Substitutions in a minibinder against a tetracyclin repressor-like protein

The target is the tetracyclin repressor-like C-terminal domain-containing protein from a Verrucomicrobiota bacterium.

Target sequence, possibly a single domain: MDALFSPTIPPLERFDRYFDHVRDRLAELQRECGSILGCPLLSIGSEVSTQDKVVRDTVDRIFDRKIKYFESAIQDAHAQGLIEAPDPQAKAKTLFACYHGTLAQARIQNDLELLRNFKEIAMDVLGAKPAVTALS

Starting binder sequence: GPPTILERLTRIFLRLNGPRLVRRQIAAAPSSPSSSERRAIRRHVVRAFRRYFRGVLRDNDVSEDD

A model of the two together, with the target as the first chain:
């Protein structure tokens, strides 16, 4: 997470690097095992969280840490005027939920291309616009 | 000693997905694999998940030995 979300990287580019990293891991796992598996931690947490406190606490810690990295990047993007996010924590939680929904769909459809589309969805959730010439 | 978090995550995920994924690899083989080749396929799937979870733990500063 620290290498992907370095403060020296433009805040919206941090998200692009993270989404690419996750997609690359899922592609590698697909090559080795034959399927798009979504978020394996979400699958484990959903299945065993009421039965295995060590696993539940670990998954919670990892997800909380990821949300904090999202929040930090959103706060920086807002401070730079790239997005309008007066509540960066709420926006981070929303984006994280949308991302996991997309990962679940990619698993269900066995389709890695759904993750390629998420970059555009993420920019909509963040309130960022693609570069557009606004001159007449 | 007690299993590490890496061992727990790998074992649980293999339980949920392992048999199906191993069967798919066997079915995709160019010929019917021997018992030795089937064990090698299973070990390959196990190593792939272990590598994946080791990466996730490292990315999030979680000790794999906890």
């Amino acid at each position: 997470m620290d290498a992907l979300f370095s403060p020296t990287i433009p805040p919206l580019e941090r998200f692009d690097r993270y989404f690419d990293h996750v997609r690359d891991r899922l592609a590698e796992l697909q090559r080795e095992c034959g399927s798009i598996l979504g978020c394996p931690l979400l699958s484990i947490g959903s299945e065993v969280s009421t039965q295995d406190k060590v696993v539940r606490d670990t998954v919670d810690r990892i997800f909380d840490r990821k949300i904090k990295y999202f929040e930090s990047a959103i706060q920086d993007a807002h401070a730079q005027g790239l997005i309008e996010a007066p509540d960066p924590q709420a926006k981070a939680k929303t984006l994280f939920a949308c991302y996991h929904g997309t990962l679940a769909q990619a698993r269900i459809q066995n389709d890695l291309e759904l993750l390629r589309n998420f970059k555009e969805i993420a920019m909509d959730v963040l309130g960022a616009k693609p570069a557009v010439t606004a001159l007449s | 000693g007690p299993p590490t978090i890496l061992e727990r995550l790998t074992r649980i995920f293999l339980r949920l997905n392992g048999p199906r994924l191993v069967r798919r690899q066997i079915a995709a083989a160019p010929s019917s694999p021997s018992s030795s080749e089937r064990r090698a396929i299973r070990r390959h799937v196990v190593r792939a998940f272990r590598r994946y979870f080791r990466g996730v733990l490292r990315d999030n500063d979680v000790s794999e030995d906890d």

Every structure and binding outcome here comes from computation rather than experiment.

The first trial is R24Q, in the binder's first helix, where Arg24 hydrogen bonds to target Ser35 and the backbone of Gly34. Predicted affinity improves over the starting design, and the substitution is carried forward. Gln24 only grazes Ser35, so its contacts do not explain the gain. Removing a charge from an arginine-rich stretch of the binder may help.

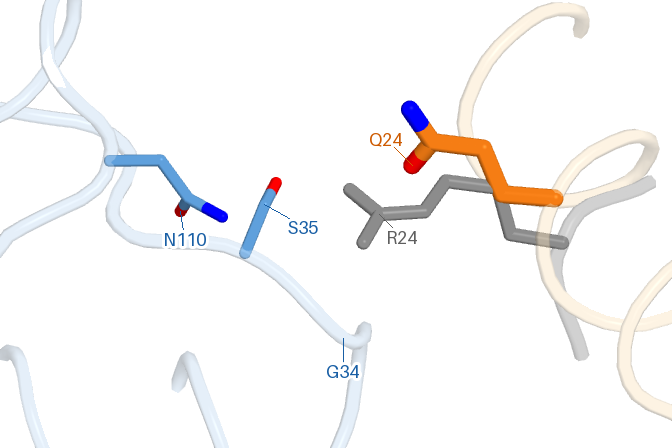
R24Q beside target Gly34, Ser35 and Asn110, with the old side chain in gray, the new one in orange and target residues in blue. Throughout, dashed lines are the polar contacts of just the one model drawn; the text counts only contacts that most of the models share.

Trial 2 is Y52F, in the second helix, where binder Tyr52 rests against target Arg25, Leu29 and Pro40. Introducing Y52F decreases predicted affinity, and it is dropped. Phe52 keeps those neighbors and adds target Leu26, but binder Phe53 loses target Leu41 and binder Val62 loses target Arg61. Removing the hydroxyl may shift how this helix sits in this version of the binder.

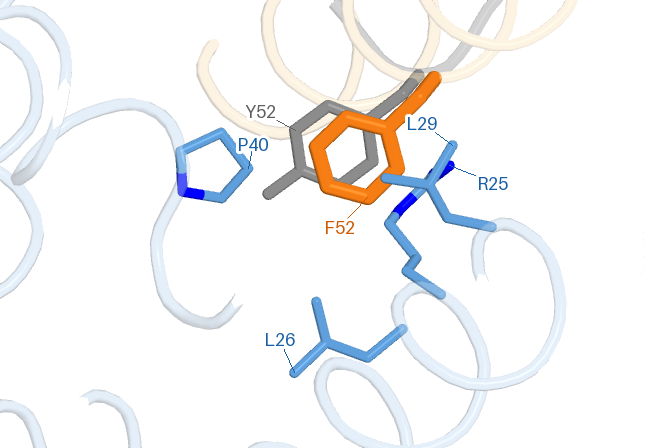
Y52F with target Arg25, Leu26, Leu29 and Pro40.

Trial 3 combines F13Y/D61G/V62I. Binder Phe13, in the first helix, touches target Leu37, Pro40 and Ile44. In the binder's C-terminal tail, Asp61 forms a salt bridge with target Arg65 while lying near the like charge of Asp2, and Val62 touches target Arg61 and Ile62. Versus the best design so far, this variant is predicted to bind about equally well, and it is not kept. Tyr13 loses Leu37, Gly61 has no lasting contact, and the new isoleucine keeps the valine's partners. Losing an attraction and a repulsion together at position 61 may roughly balance out.

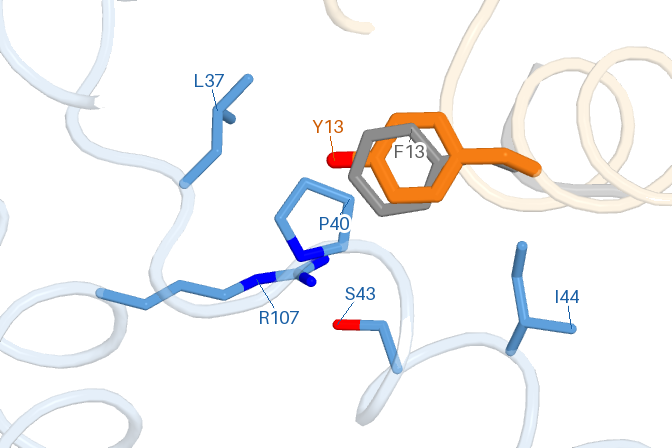
F13Y with target Leu37, Pro40, Ser43, Ile44 and Arg107.

Trial 4 is V56L, in the second helix, where binder Val56 lies against target Arg25 and Leu41. For this variant, modelled binding stays about the same, and valine remains. Leu56 touches Leu41, while binder Phe53 loses its contact with that residue. The longer side chain may simply trade one hydrophobic contact for another.

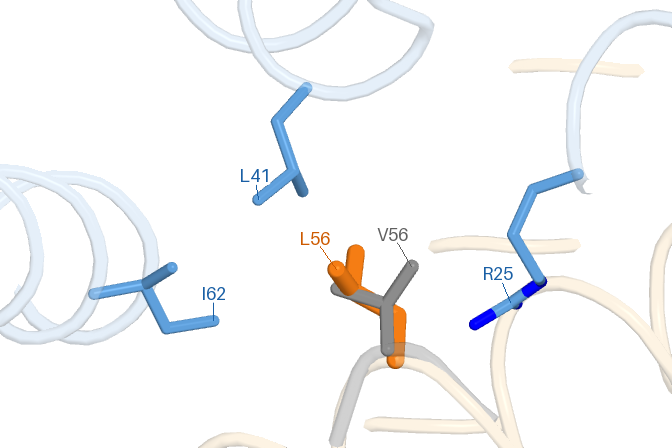
V56L with target Arg25, Leu41 and Ile62.

Trial 5, D66T, changes the binder's C-terminal residue, Asp66, which has no lasting contact with the target. Predicted affinity is retained, and the substitution is not adopted. Thr66 finds no partner either, which probably explains why removing the side-chain charge matters little.

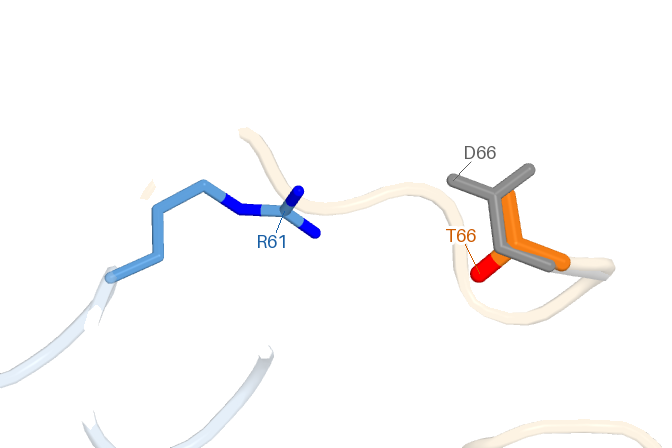
D66T with target Arg61.

Trial 6 makes I12V/F13W/Q25W along the first helix. Binder Ile12 touches target Ile44 and Val48, Phe13 touches target Leu37, Pro40 and Ile44, and Gln25 hydrogen bonds to the backbone of target Glu32. Introducing the set greatly decreases predicted affinity, and it is dropped. Val12 and Trp13 keep the same partners, while Trp25 gives up the hydrogen bond and leans on target Cys33. Binder Ile5 also loses target Val55, and binder Val62 loses target Arg61. The missing bond and the bulk of the tryptophans are plausible causes, but their effects cannot be separated here.

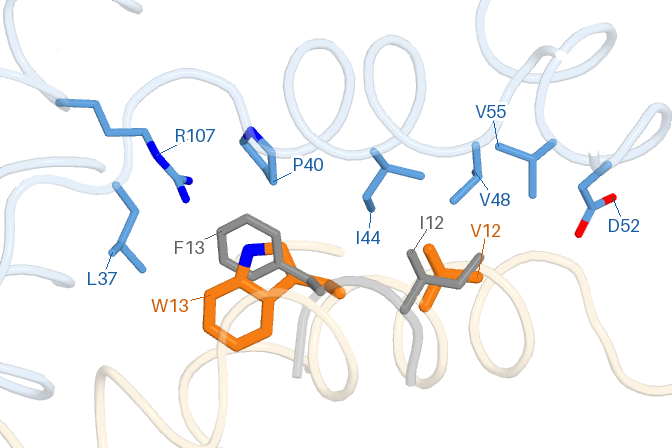
F13W and I12V with target Leu37, Pro40, Ile44, Val48, Asp52, Val55 and Arg107.

Trial 7 is L9F/F13Y/D61N. Binder Leu9, in the first helix, touches target Leu41 and Ile44, Phe13 lies on target Leu37, Pro40 and Ile44, and Asp61 pairs with target Arg65. Versus the best design so far, the variant is expected to be about as good a binder, and it is set aside. Phe9 extends its reach to target Val55, Thr58 and Val59, Tyr13 exchanges Leu37 for Ser43, and Asn61 touches Arg65 without a salt bridge. Binder Leu21, Val56 and Val62 lose contact with target Leu37, Leu41 and Arg61, respectively, which may offset anything the larger ring adds.

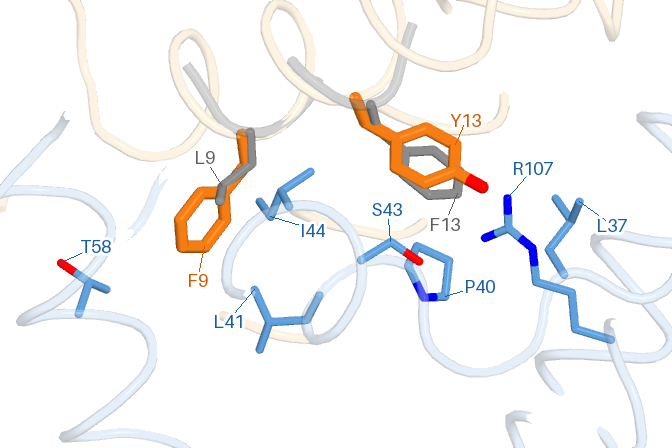
L9F and F13Y with target Leu37, Pro40, Leu41, Ser43, Ile44, Thr58 and Arg107.

Trial 8 is F53Y, in the second helix, where binder Phe53 sits on target Pro40, Leu41 and Ile44. For this variant, predicted binding deteriorates, so phenylalanine stays. Tyr53 keeps Pro40 and Ile44 and hydrogen bonds to the Pro40 backbone, but no longer touches Leu41. The new bond probably does not repay the lost packing and the cost of bringing a hydroxyl into a hydrophobic patch.

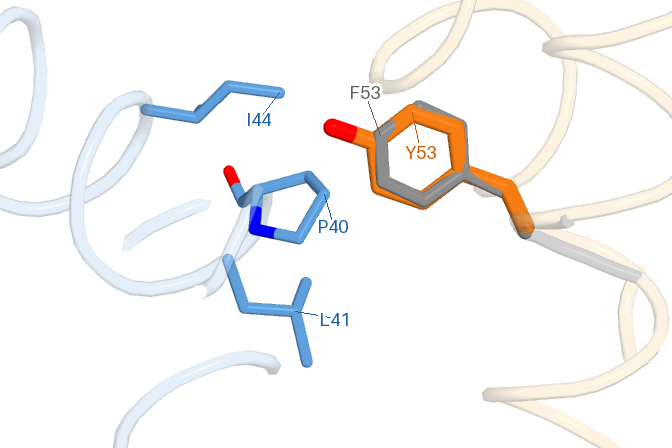
F53Y with target Pro40, Leu41 and Ile44.

Trial 9, F13L/F49L/Y52F, spans both helices. Binder Phe13 touches target Leu37, Pro40 and Ile44, Phe49 touches target Cys33, and Tyr52 touches target Arg25, Leu29 and Pro40. Computed affinity improves over the best design so far, and all three substitutions are carried forward. Leu13 touches only Ile44, Leu49 meets Leu29, and Phe52 adds target Leu26 and Leu37 to the tyrosine's partners. Nearby, binder Leu16 gains target Ile44, Asn17 takes over target Leu37 from Leu21, and Leu9 moves from target Leu41 and Ile44 to Val55.

Y52F alone lowers predicted affinity in trial 2, so its surroundings appear to matter. The smaller leucines may let the helices settle differently around Phe52, although no single substitution can be given the credit.

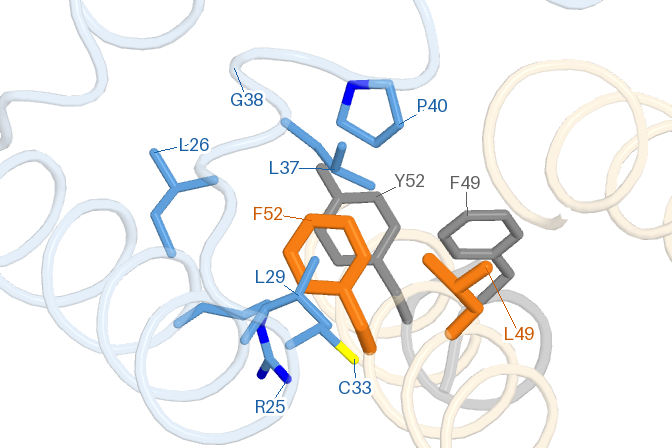
Y52F and F49L with target Arg25, Leu26, Leu29, Cys33, Leu37, Gly38 and Pro40.

Trial 10 is Q25Y. Binder Gln25 now lies against target Cys33 and hydrogen bonds to its backbone. Introducing Q25Y sharply decreases predicted affinity, and glutamine stays. Tyr25 rests on target Glu32 without that bond. Binder Asn60 and Asp61 also lose backbone hydrogen bonds with target Arg65, though Leu9, Leu13 and Leu21 gain packing. Together with trial 6, this suggests that the end of this target helix suits an amide that can bond to its backbone much better than a bulky ring.

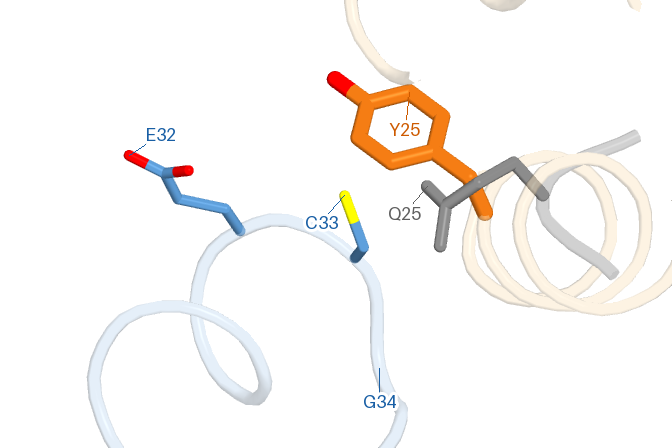
Q25Y with target Glu32, Cys33 and Gly34.

Trial 11 is L6F, early in the first helix, where binder Leu6 makes no consistent contact with the target. Versus the best design so far, the variant is predicted to be the stronger binder, and it is carried forward. Phe6 does not engage the target either. Far away, binder Asp61 exchanges a backbone hydrogen bond with target Arg65 for a salt bridge and is no longer close to target Asp2. The effect may be indirect, perhaps through the binder's own packing, but the contacts do not establish a cause.

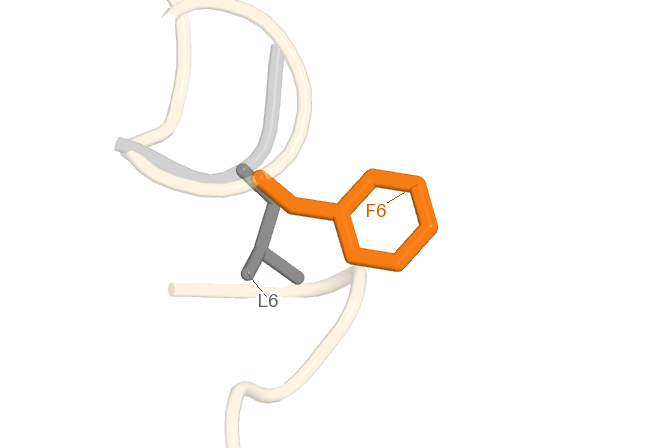
L6F, with no target residue near enough to draw.

Trial 12 combines L9I/L21V/F53H. Binder Leu9 touches target Val55, Leu21 in the same helix brushes target Cys33 and Ser35, and Phe53 covers target Pro40, Leu41 and Ile44. For this variant, predicted binding deteriorates severely, and the set is dropped. The binder cannot be placed reliably on the target, so its new contacts are unknown. A polar histidine on the hydrophobic patch is a reasonable suspect, in line with F53Y, but beta-branched isoleucine and valine could also weaken the first helix.

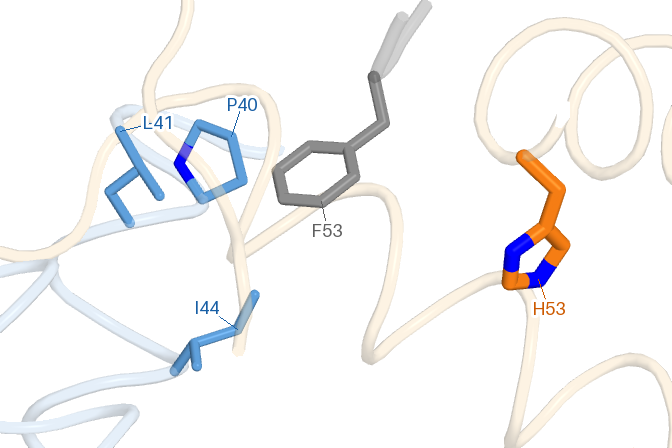
F53H with target Pro40, Leu41 and Ile44, the variant superimposed on the earlier design's pose.

Trial 13 is S63D, in the tail, where binder Ser63 has no regular partner on the target. Predicted affinity holds at about the same level, and serine stays. Asp63 is also unengaged, so the added charge seems to have little to act on.

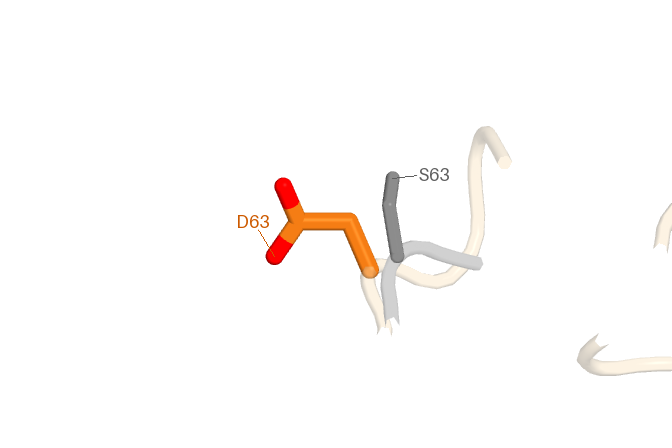
S63D, with no target residue close enough to show.

Trial 14 is V62H, at the neighboring tail position, where binder Val62 touches target Ile62. Introducing V62H decreases computed affinity, and it is dropped. His62 makes no lasting contact. Since isoleucine keeps this contact in trial 3, the position probably needs an aliphatic side chain to hold the tail against the target.

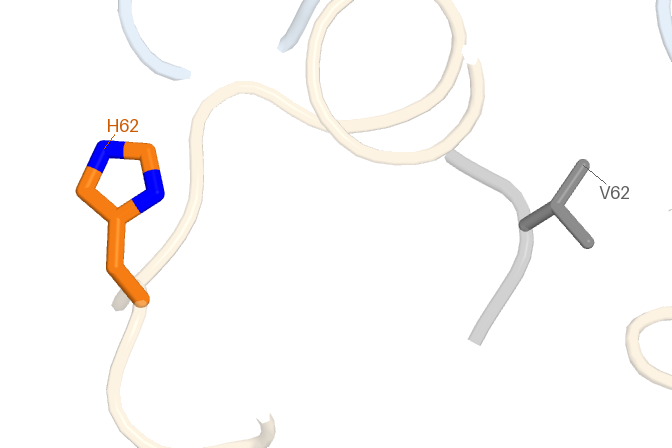
V62H, with the old binder superimposed on the new pose and no target residue near enough to draw.

Trial 15 is R51F, in the second helix, where binder Arg51 forms a salt bridge with target Glu32. Versus the best design so far, the variant is predicted to bind about equally well, and arginine stays. Phe51 has no stable partner, but binder His44 gains a hydrogen bond to Glu32. That bond may compensate, or the salt bridge may contribute little to begin with.

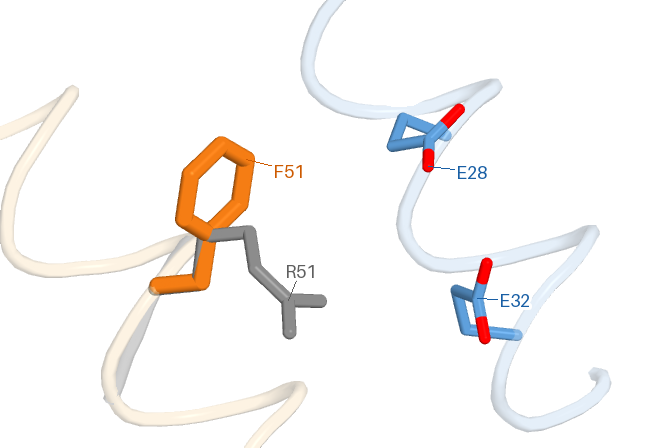
R51F with target Glu28 and Glu32.

Trial 16 is D61E, at the tail aspartate that pairs with target Arg65. For this variant, modelled binding is essentially unchanged, and it is not adopted. Glu61 keeps the salt bridge and adds a hydrogen bond to target Tyr69, but also approaches the negative charge of target Asp2. The benefit and cost of its longer reach may cancel.

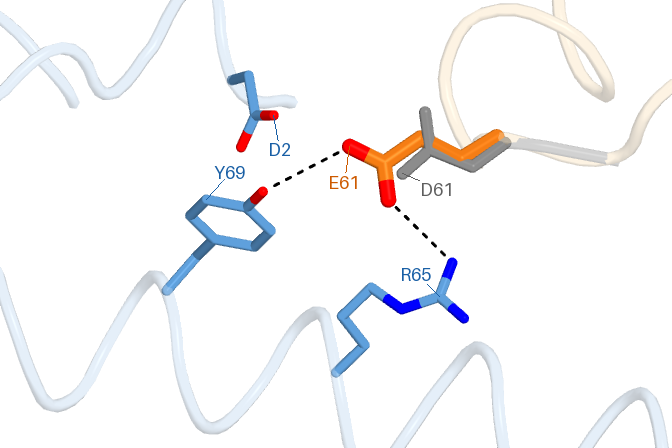
D61E with target Asp2, Arg65 and Tyr69.

Trial 17 is R8I, in the first helix, where binder Arg8 forms a salt bridge with target Asp52 and touches Val55. Introducing R8I leaves predicted affinity about the same, and arginine stays. Ile8 only skims Val55, while binder Asp61 gains packing against target Arg65. This salt bridge also appears dispensable, perhaps because water competes well for both charges.

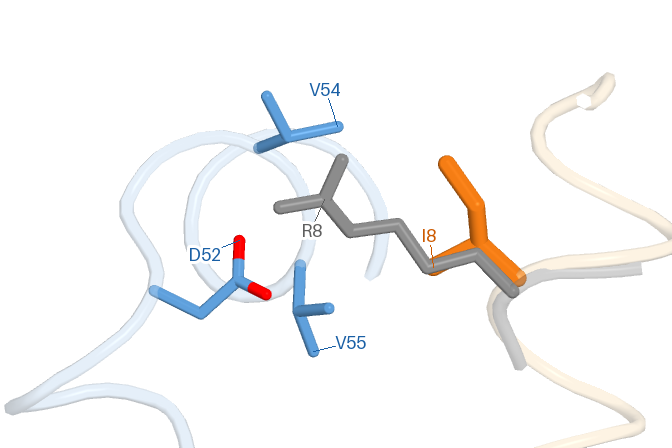
R8I with target Asp52, Val54 and Val55.

The best design overall is the one from trial 11, which carries L6F/F13L/R24Q/F49L/Y52F. It is predicted to bind far better than the starting design, and its interface is modelled with confidence.

Final binder sequence: GPPTIFERLTRILLRLNGPRLVRQQIAAAPSSPSSSERRAIRRHVVRALRRFFRGVLRDNDVSEDD

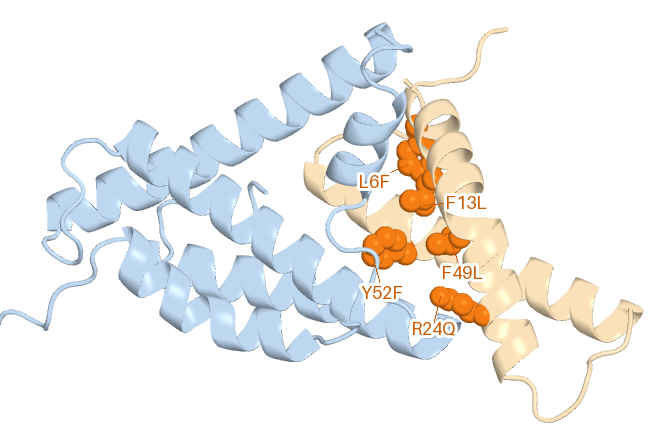
The final complex, with the target in pale blue, the binder in pale orange and the side chains that differ from the start as orange spheres.

The predictions favor a binder that covers target Leu29, Leu37, Pro40, Leu41 and Ile44 with nonpolar side chains. Binder position 53 does best with phenylalanine among the residues tried, and Phe52 is favored in the company of Leu13 and Leu49. Binder Ile12, Leu16 and Val56 complete this modelled surface, with leucine tolerated at 56. Around it, the predictions favor glutamine at binder position 25, bonding to the target backbone at Glu32 or Cys33, and an aliphatic residue at 62, against target Ile62. They also prefer Gln24 and Phe6 in the binder, for reasons the contacts leave open.

The salt bridges from binder positions 8, 51 and 61 appear replaceable, though the one at 61 is removed only in combined trials, and the substitutions at 63 and 66 make little difference. What the predictions disfavor is a large aromatic at 25, a polar ring at 53 or 62, and Y52F without its accompanying leucines.